# Mutating a nanobody against the delta subunit of 2-oxoglutarate ferredoxin oxidoreductase

The bacterial target, possibly one domain of the subunit: MEVEMVRGRIIVDTERCKGCGLCVAFCPKGVVQLADAFNAAGHHPAQLRDPEGICTGCTICALVCPEAAITVYRTFSIKTAVAGGVCAGSAS

The starting nanobody: QVQLVESGGGLVQAGGSLRLSCAASGFTSSINVHHWYRQAPGKEREWVAAILSIGGRTHYADSVKGRFTISRDNAKNTVYLQMNSLKPEDTAVYYCNVAIEDYYGYTTHYWGQGTQVTVSA

Here is the predicted structure of the unmutated complex.
């Protein structure tokens, strides 16, 4: 039947971020990096680079951030069998 | 309610060692990050070290790397900071901090009241 999927993304407050790199080091999926661009204070802020959509929204990057500059968003998706069959014991 | 209680601070001569403890209670999240911060007189609070609850990964400020070690005893829900080769510039109030995700998915930081570390020349 269907599998519930969690997808994550992050928003970085680029002006609060001081480019310390903790979120990069701690990301278990390796999808956080420092940007090439500078913010107004002269730091390279963190950014998500996740073209394959593998971020799970685990929040570790937000938890390690000393500046509280990272907000994590999660969405859930449900995949449904195309053939219209319903397996016994499965839920949406 | 989250409670953090630091202990282990004191007076020590340069080159000596101290071990700080942070006993934590009042949260059920299995995923959290403990931090140590310090604040010297007349200076801004400085981040020192962090440890992730799952996997035990650690990271340190450059000023303490190689001298300080953060660790966690999950059975006691206690985080430690082993401070070796102490210098007078390590003198500060040391604060334990935990970052956890609340029910709504927001990150909240909780602070202990601090423990004084004084390193004499």
């Amino acid at each position: 039947m269907e599998v519930e999927m969690v997808r994550g993304r992050i928003i970085v407050d680029t002006e609060r971020c001081k480019g310390c790199g903790l979120c990069v080091a701690f990301c278990p999926k390796g999808v956080v990096q420092l940007a090439d661009a500078f913010n107004a204070a002269g730091h390279h802020p963190a950014q998500l680079r996740d073209p394959e959509g593998i971020c799970t929204g685990c929040t570790i990057c937000a938890l390690v951030c000393p500046e509280a500059a990272i907000t994590v968003y999660r969405t859930f998706s449900i995949k449904t069998a195309v053939a219209g069959g319903v397996c016994a014991g499965s839920a949406s | 309610q989250v409670q953090l209680v630091e202990s282990g601070g004191g007076l020590v001569q340069a080159g000596g060692s101290l071990r700080l403890s942070c006993a934590a209670s009042g949260f059920t999240s299995s995923i959290n990050v403990h931090h140590w911060y310090r604040q010297a007189p007349g200076k801004e609070r400085e981040w020192v070290a962090a440890i992730l609850s799952i996997g035990g990964r650690t990271h340190y400020a450059d000023s303490v790397k190689g001298r300080f070690t953060i660790s966690r005893d999950n059975a006691k829900n206690t985080v430690y900071l082993q401070m070796n080769s102490l210098k007078p510039e390590d003198t500060a109030v040391y604060y334990c901090n935990v970052a956890i995700e609340d029910y709504y998915g927001y990150t909240t930081h909780y602070w202990g009241q601090g423990t004084q570390v004084t390193v004499s020349a």

The site is largely hydrophobic. Target helices supply Leu22, Ala25, Phe26, Ile60, Ala62, Leu63 and Val64, loops add Thr59, Cys65, Pro66 and Ala68, and a strand carries Arg74.

The nanobody covers target Leu63 and Val64 with Val33 and His35 of CDR1. Its CDR2 gathers around target Phe26, framework Trp47 meets target Leu22, and CDR3 reaches target Thr59, Ala62, Leu63 and Arg74. Numbering is sequential along each chain, not an antibody scheme.

All structures and binding outcomes here are computed, not measured. Each candidate mutates the running best, initially the starting nanobody, and is compared with it.

## R57N

The predicted outcome of R57N is no real change in binding. In CDR2, Arg57 hydrogen-bonds to the backbone of target Ala25 and lies against Phe26. The shorter asparagine keeps only the Phe26 contact, and nanobody Glu101 loses touch with target Thr59. The hydrogen bond therefore seems dispensable. The starting design stays.

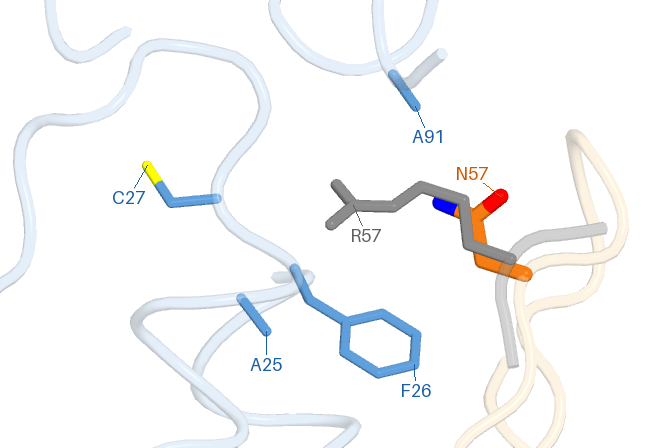
R57N beside target Ala25 and Phe26, with the old side chain gray, the new one orange and target residues blue. The close-ups each come from a single predicted structure, whose polar contacts are dashed; some don't hold up in repeat predictions, and the text doesn't count them.

## L52V/T58S

The L52V/T58S variant shows unchanged binding in the model. Valine touches target Phe26 and Ile60 just as leucine does, so a smaller hydrophobic side chain appears sufficient at this CDR2 position. Residue 58 only grazes Phe26 either way. Nanobody Arg57 adds a hydrogen bond to the Phe26 backbone, without evident benefit. Neither mutation is kept.

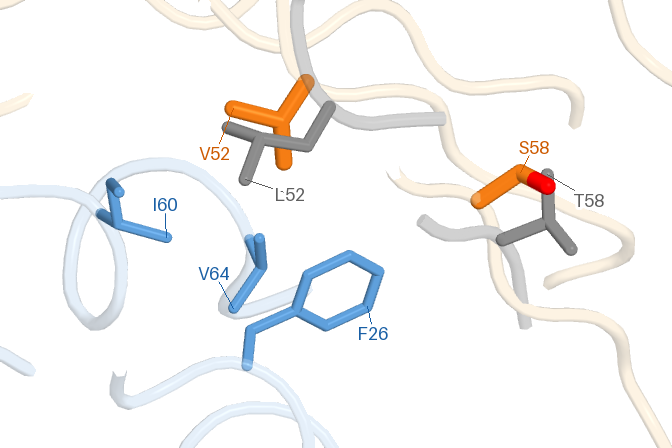
L52V/T58S with target Phe26, Ile60 and Val64.

## T107P/H109R

There is reason to expect that T107P/H109R makes binding stronger. In CDR3, His109 only brushes target Leu63 and Cys65, whereas arginine hydrogen-bonds to the backbone of Ala62, Leu63 and Cys65 and rests on Ala68. Its long side chain and guanidinium group suit a cluster of backbone carbonyls.

Pro107 keeps threonine's contact with target Ala62 but drops Leu63, and nanobody Glu101 leaves target Thr59. Arginine's bonds are a plausible cause, although proline may also stiffen the loop, and the pair does not separate these effects. This candidate becomes the running best.

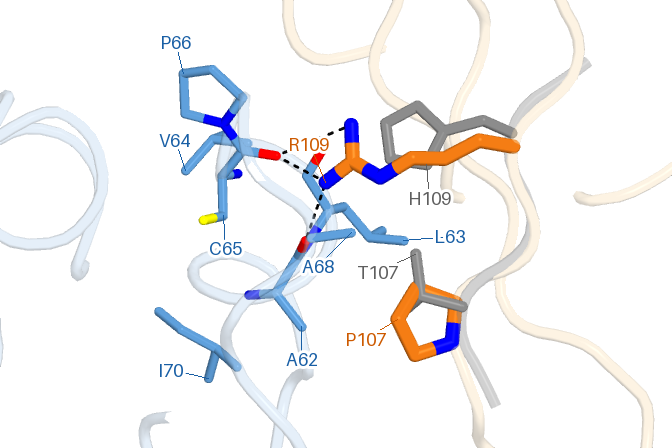
T107P/H109R along target Ala62 to Pro66 and Ala68.

## L52G/E101G

L52G/E101G is annotated as affinity-reducing in the prediction. The model finds no reliable placement for this candidate, so only the old contacts can guide us. Leu52 covers target Phe26 and Ile60, and CDR3's Glu101 forms a salt bridge with target Arg74. Glycine removes both side chains and may loosen both loops. Either mutation could be responsible, and both are dropped.

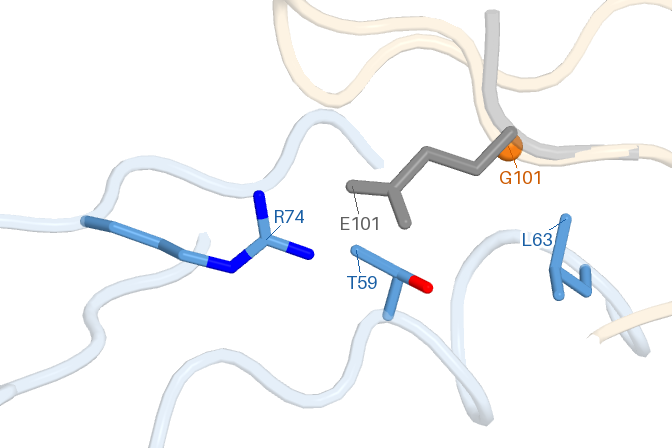
E101G near target Thr59, Leu63 and Arg74, with the variant laid onto the earlier pose.

## V33F

In a word, the prediction for V33F is worse. Val33 sits against target Leu63 and Val64, and phenylalanine keeps these contacts while reaching Phe26 and Ile60. An aromatic ring would seem to suit this hydrophobic patch, so the contacts do not explain the result. Valine stays.

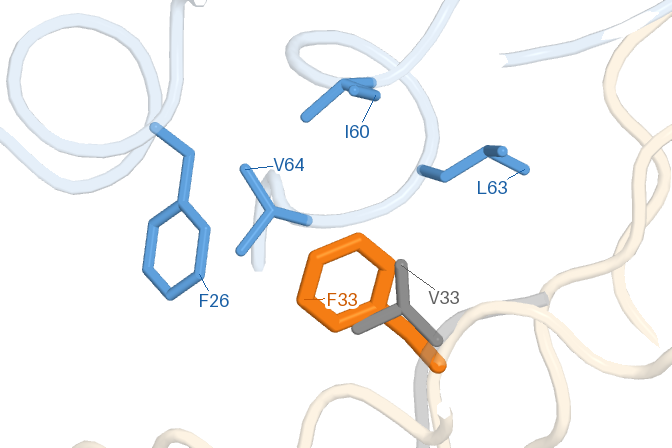
V33F among target Phe26, Ile60, Leu63 and Val64.

## A99V/R109T

The predicted outcome of A99V/R109T is a large loss of binding, with no dependable model of the complex. CDR3's Ala99 lies against target Leu63, where a branched valine may not fit. Threonine is probably too short to reproduce Arg109's bonds to the backbone of target Ala62, Leu63 and Cys65. The blame cannot be divided, and the running best stands.

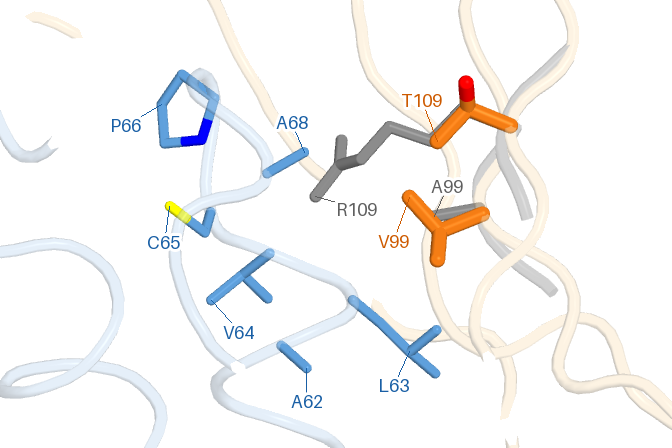
A99V/R109T by target Ala62 to Pro66, with the variant laid onto the earlier pose.

## T58S/Y106L

The T58S/Y106L variant shows about the same modelled binding. Residue 58 again just skims target Phe26, and neither tyrosine nor leucine at CDR3 position 106 holds a lasting target contact. Such peripheral side chains presumably have little to gain or lose. Neither mutation is carried forward.

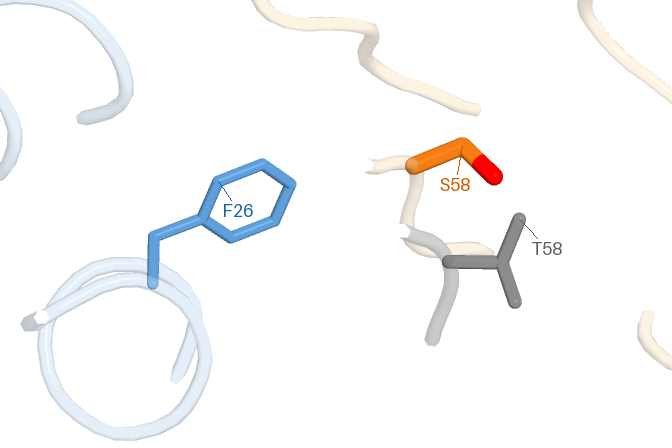
T58S next to target Phe26.

## R57L/A99K

We can expect R57L/A99K to make binding much weaker. No trustworthy pose emerges. Leucine cannot donate Arg57's hydrogen bond to target Ala25, but R57N gives up that bond at no clear cost. Suspicion thus leans toward Lys99, which puts a long, charged side chain where a methyl group meets target Leu63, though it is not tested alone. Both are discarded.

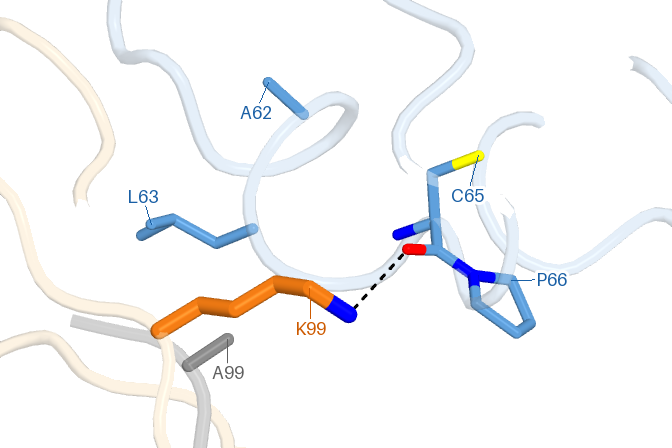
A99K with target Ala62, Leu63, Cys65 and Pro66.

## V33K/I100L

The predicted annotation for V33K/I100L is strongly affinity-reducing. The model cannot settle on a bound arrangement. Lysine brings a charge to valine's place against target Leu63 and Val64, and burying an unpaired charge is costly. That seems a likelier cause than the conservative swap at CDR3's Ile100, which hardly reaches target Leu63. The running best is retained.

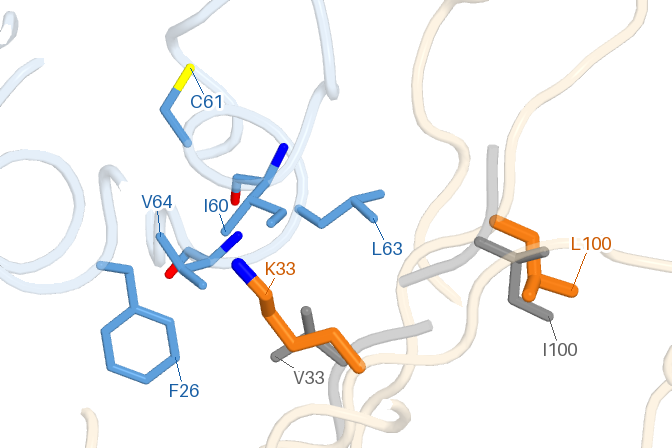
V33K/I100L near target Phe26, Ile60, Leu63 and Val64, with the variant laid onto the earlier pose.

## H35S/H59W

Summed up in a word, H35S/H59W is computed to be worse. His35 hydrogen-bonds to the backbone of target Leu63 and touches Val64, while the shorter serine makes no stable contact. In CDR2, tryptophan extends His59's contact with target Phe26 to Leu22 and Ala25. The added surface may fail to repay the loss of His35, or the bulky ring may itself be unfavorable. Both histidines stay.

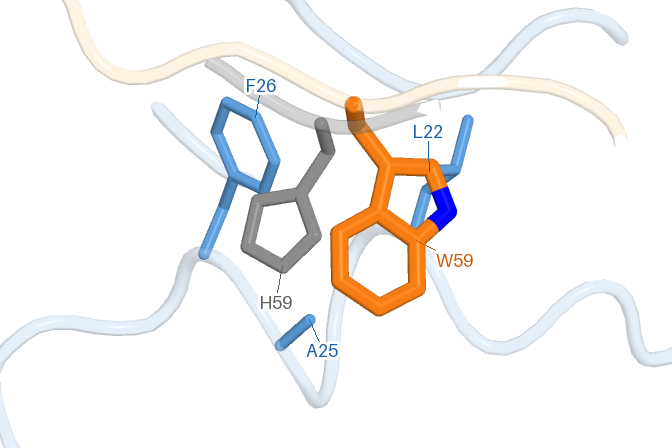
H59W against target Leu22, Ala25 and Phe26.

## Y106R/R109K

The modelled outcome of Y106R/R109K is a loss of binding. Residue 106 stays clear of the target. Lys109 keeps the hydrogen bond to the backbone of target Cys65 but loses arginine's hold on Ala62, Leu63 and Ala68. This suggests that positive charge cannot replace the broad, planar guanidinium group, although Arg106 could also contribute. The pair is dropped.

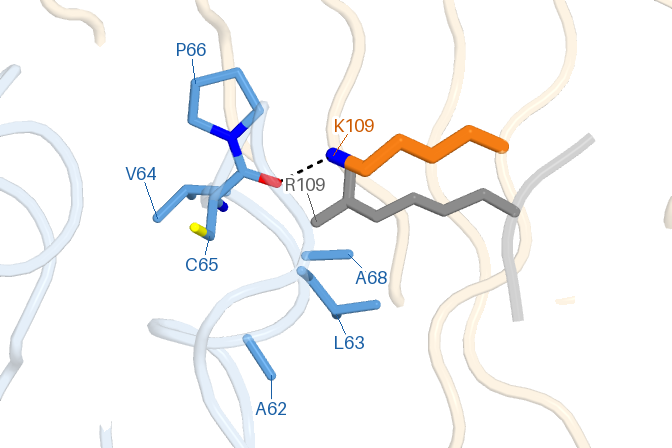
R109K beside target Ala62 to Pro66 and Ala68.

## V33F/R57E

The V33F/R57E variant shows essentially unchanged predicted binding. Phe33 again extends valine's reach to target Phe26 and Ile60. Glu57 stays against Phe26 but gives up the hydrogen bond to target Ala25. Since V33F alone is predicted to weaken binding, glutamate seems to offset it, for reasons the contacts do not reveal. The running best holds.

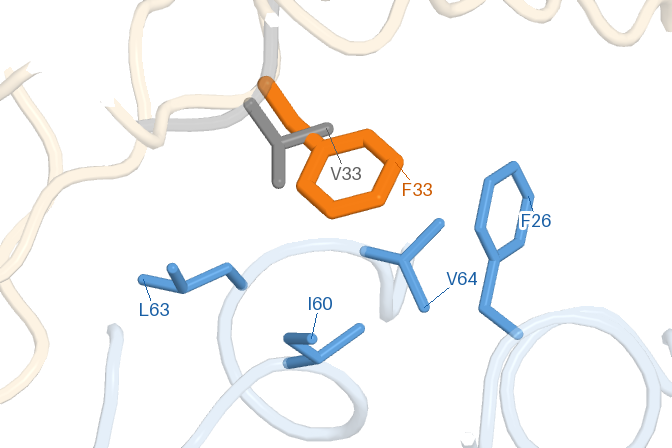
V33F with target Phe26, Ile60, Leu63 and Val64.

## H59S

The model gives reason to expect that H59S makes binding stronger. Serine touches target Phe26, as histidine does. Nearby, nanobody Arg57 now also rests on target Ala25, while framework Tyr37 loses its contact with target Pro66. A smaller side chain may let CDR2 settle more comfortably, though these modest changes do not establish a cause. H59S joins T107P/H109R in the running best.

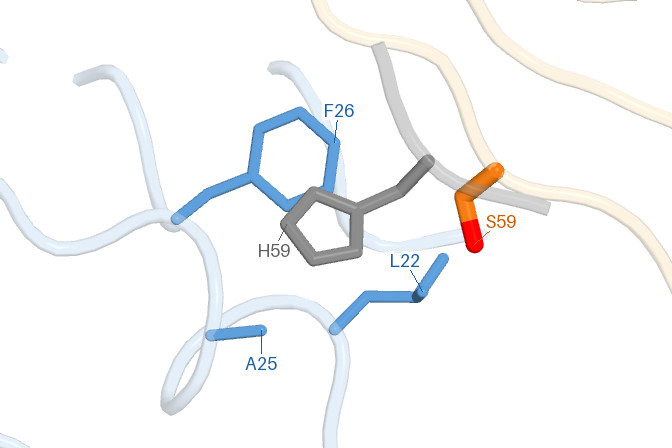
H59S near target Leu22, Ala25 and Phe26.

## E101R

E101R is annotated as affinity-neutral in the model. The salt bridge with target Arg74 gives way to neighboring positive charges, which should be unfavorable. However, Arg101 lies against target Thr59, and nanobody Tyr37 regains target Pro66. These contacts may compensate, or the salt bridge may simply be worth little. Glutamate stays.

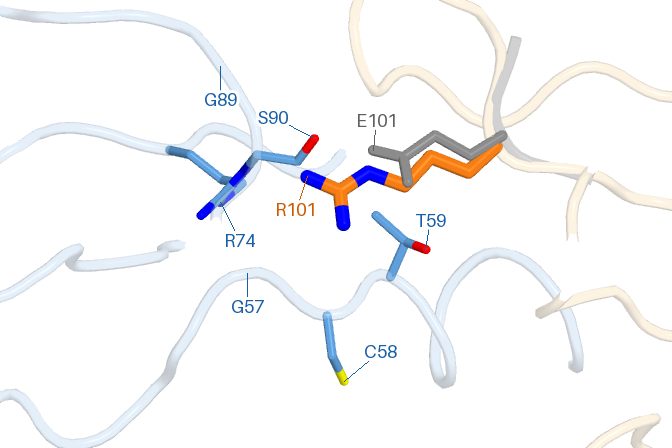
E101R with target Thr59 and Arg74.

## R109L

The short verdict on R109L is far worse, as predicted binding goes. The model yields no credible complex. Leucine's side chain cannot hydrogen-bond to the backbone of target Ala62, Leu63 or Cys65. This single mutation isolates the importance of Arg109, and agrees with the predicted losses in the pairs containing threonine or lysine here. Arginine is kept.

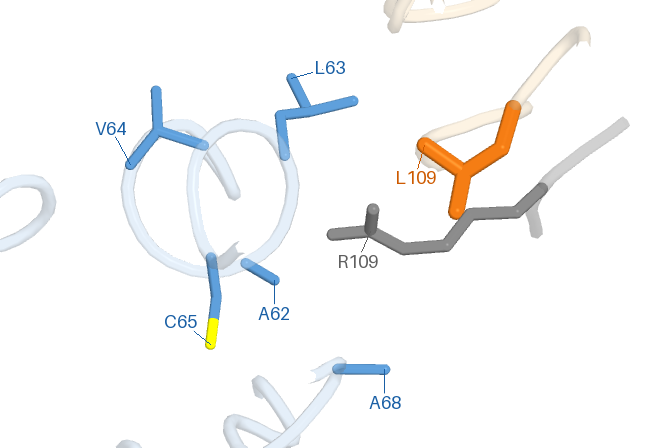
R109L beside target Ala62 to Cys65 and Ala68.

## R57P/S59H

The computed outcome of R57P/S59H is a loss of binding. Proline keeps target Phe26 but loses arginine's contacts with Ala25, and the restored His59 meets target Leu22 instead of Phe26. The nanobody shifts on the target, and its Arg109 loses the hydrogen bond to target Leu63. Undoing H59S probably contributes, and proline may distort CDR2. Neither mutation is kept.

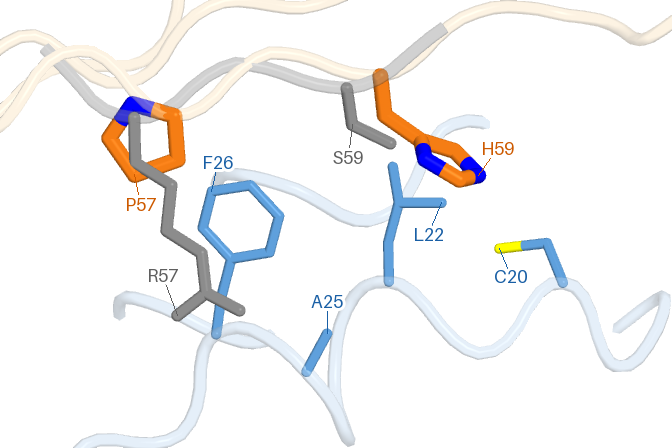
R57P/S59H near target Leu22, Ala25 and Phe26.

## V33F/I100L

The V33F/I100L variant shows better predicted binding. Phe33 once more adds target Phe26 and Ile60 to valine's Leu63 and Val64, while Leu100, like isoleucine, only brushes Leu63. Nanobody Tyr37 gains target Pro66 and Pro107 gains target Thr59, while Leu52 releases target Ile60 and Arg57 no longer rests on target Ala25.

Phenylalanine reaches the same residues as in its earlier candidates, so its value appears to depend on context. Ser59, Leu100 or both may help accommodate it. The pair enters the running best.

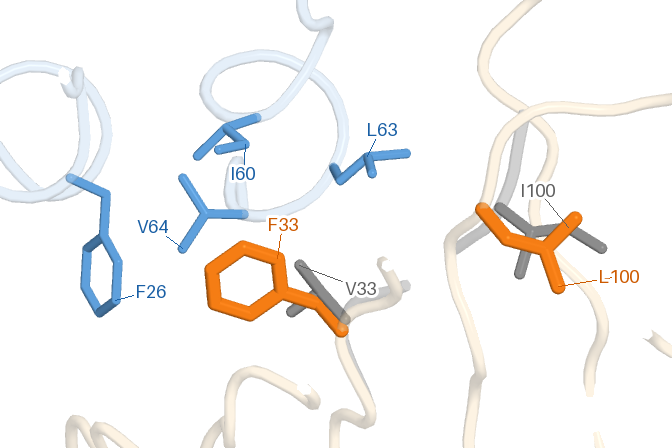
V33F/I100L with target Phe26, Ile60, Leu63 and Val64.

## Y103E

We can expect Y103E to make binding neither stronger nor weaker. Neither tyrosine nor glutamate at this CDR3 position stays in contact with the target, which probably explains why so large a chemical change passes unnoticed. Tyrosine stays.

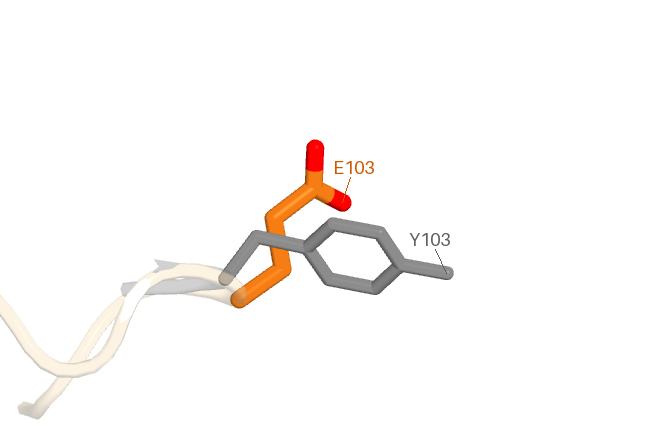
Y103E, with no target residue close enough to be drawn.

## The resulting design

The overall best carries V33F/H59S/I100L/T107P/H109R. It is predicted to bind far better than the start, although its modelled interface is only moderately certain.

Its sequence: QVQLVESGGGLVQAGGSLRLSCAASGFTSSINFHHWYRQAPGKEREWVAAILSIGGRTSYADSVKGRFTISRDNAKNTVYLQMNSLKPEDTAVYYCNVALEDYYGYPTRYWGQGTQVTVSA

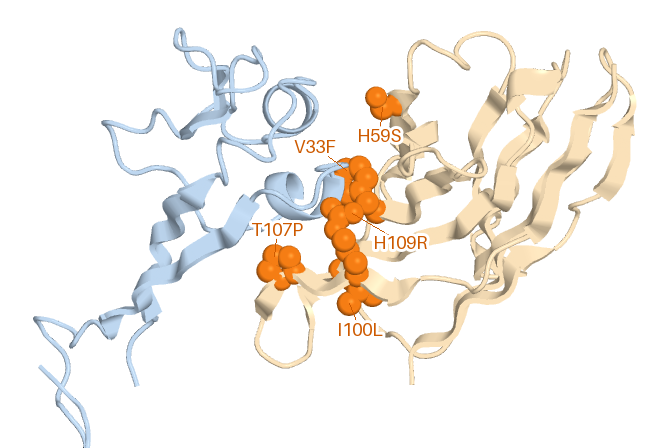
The final complex, with the target pale blue, the nanobody pale orange and the mutated side chains as orange spheres.

## What this target wants from a binder

The predictions most clearly favor arginine at nanobody position 109, bonding to the backbone of target Ala62, Leu63 and Cys65. They also favor a hydrophobic residue at 33 over target Phe26, Ile60, Leu63 and Val64, with phenylalanine helping only alongside Ser59 and Leu100. Serine is preferred to histidine at 59, and leucine or valine serves at 52.

Evidence from paired mutations supports keeping a small Ala99 against target Leu63 and His35 bonded to its backbone. In the final model, framework Tyr37 and Trp47 cover target Pro66, Pro107 rests on target Thr59 and Ala62, and Glu101 and the Gly105 backbone engage target Arg74. Positions 58, 101, 103 and 106 tolerate some substitution, as does 57.

The predictions argue against replacing Arg109, even with lysine. More tentatively, they disfavor lysine at 33, larger residues at 99, proline at 57, and glycine at both 52 and 101. Extra contacts alone do not ensure better predicted binding, so each side chain is best judged together with its neighbors.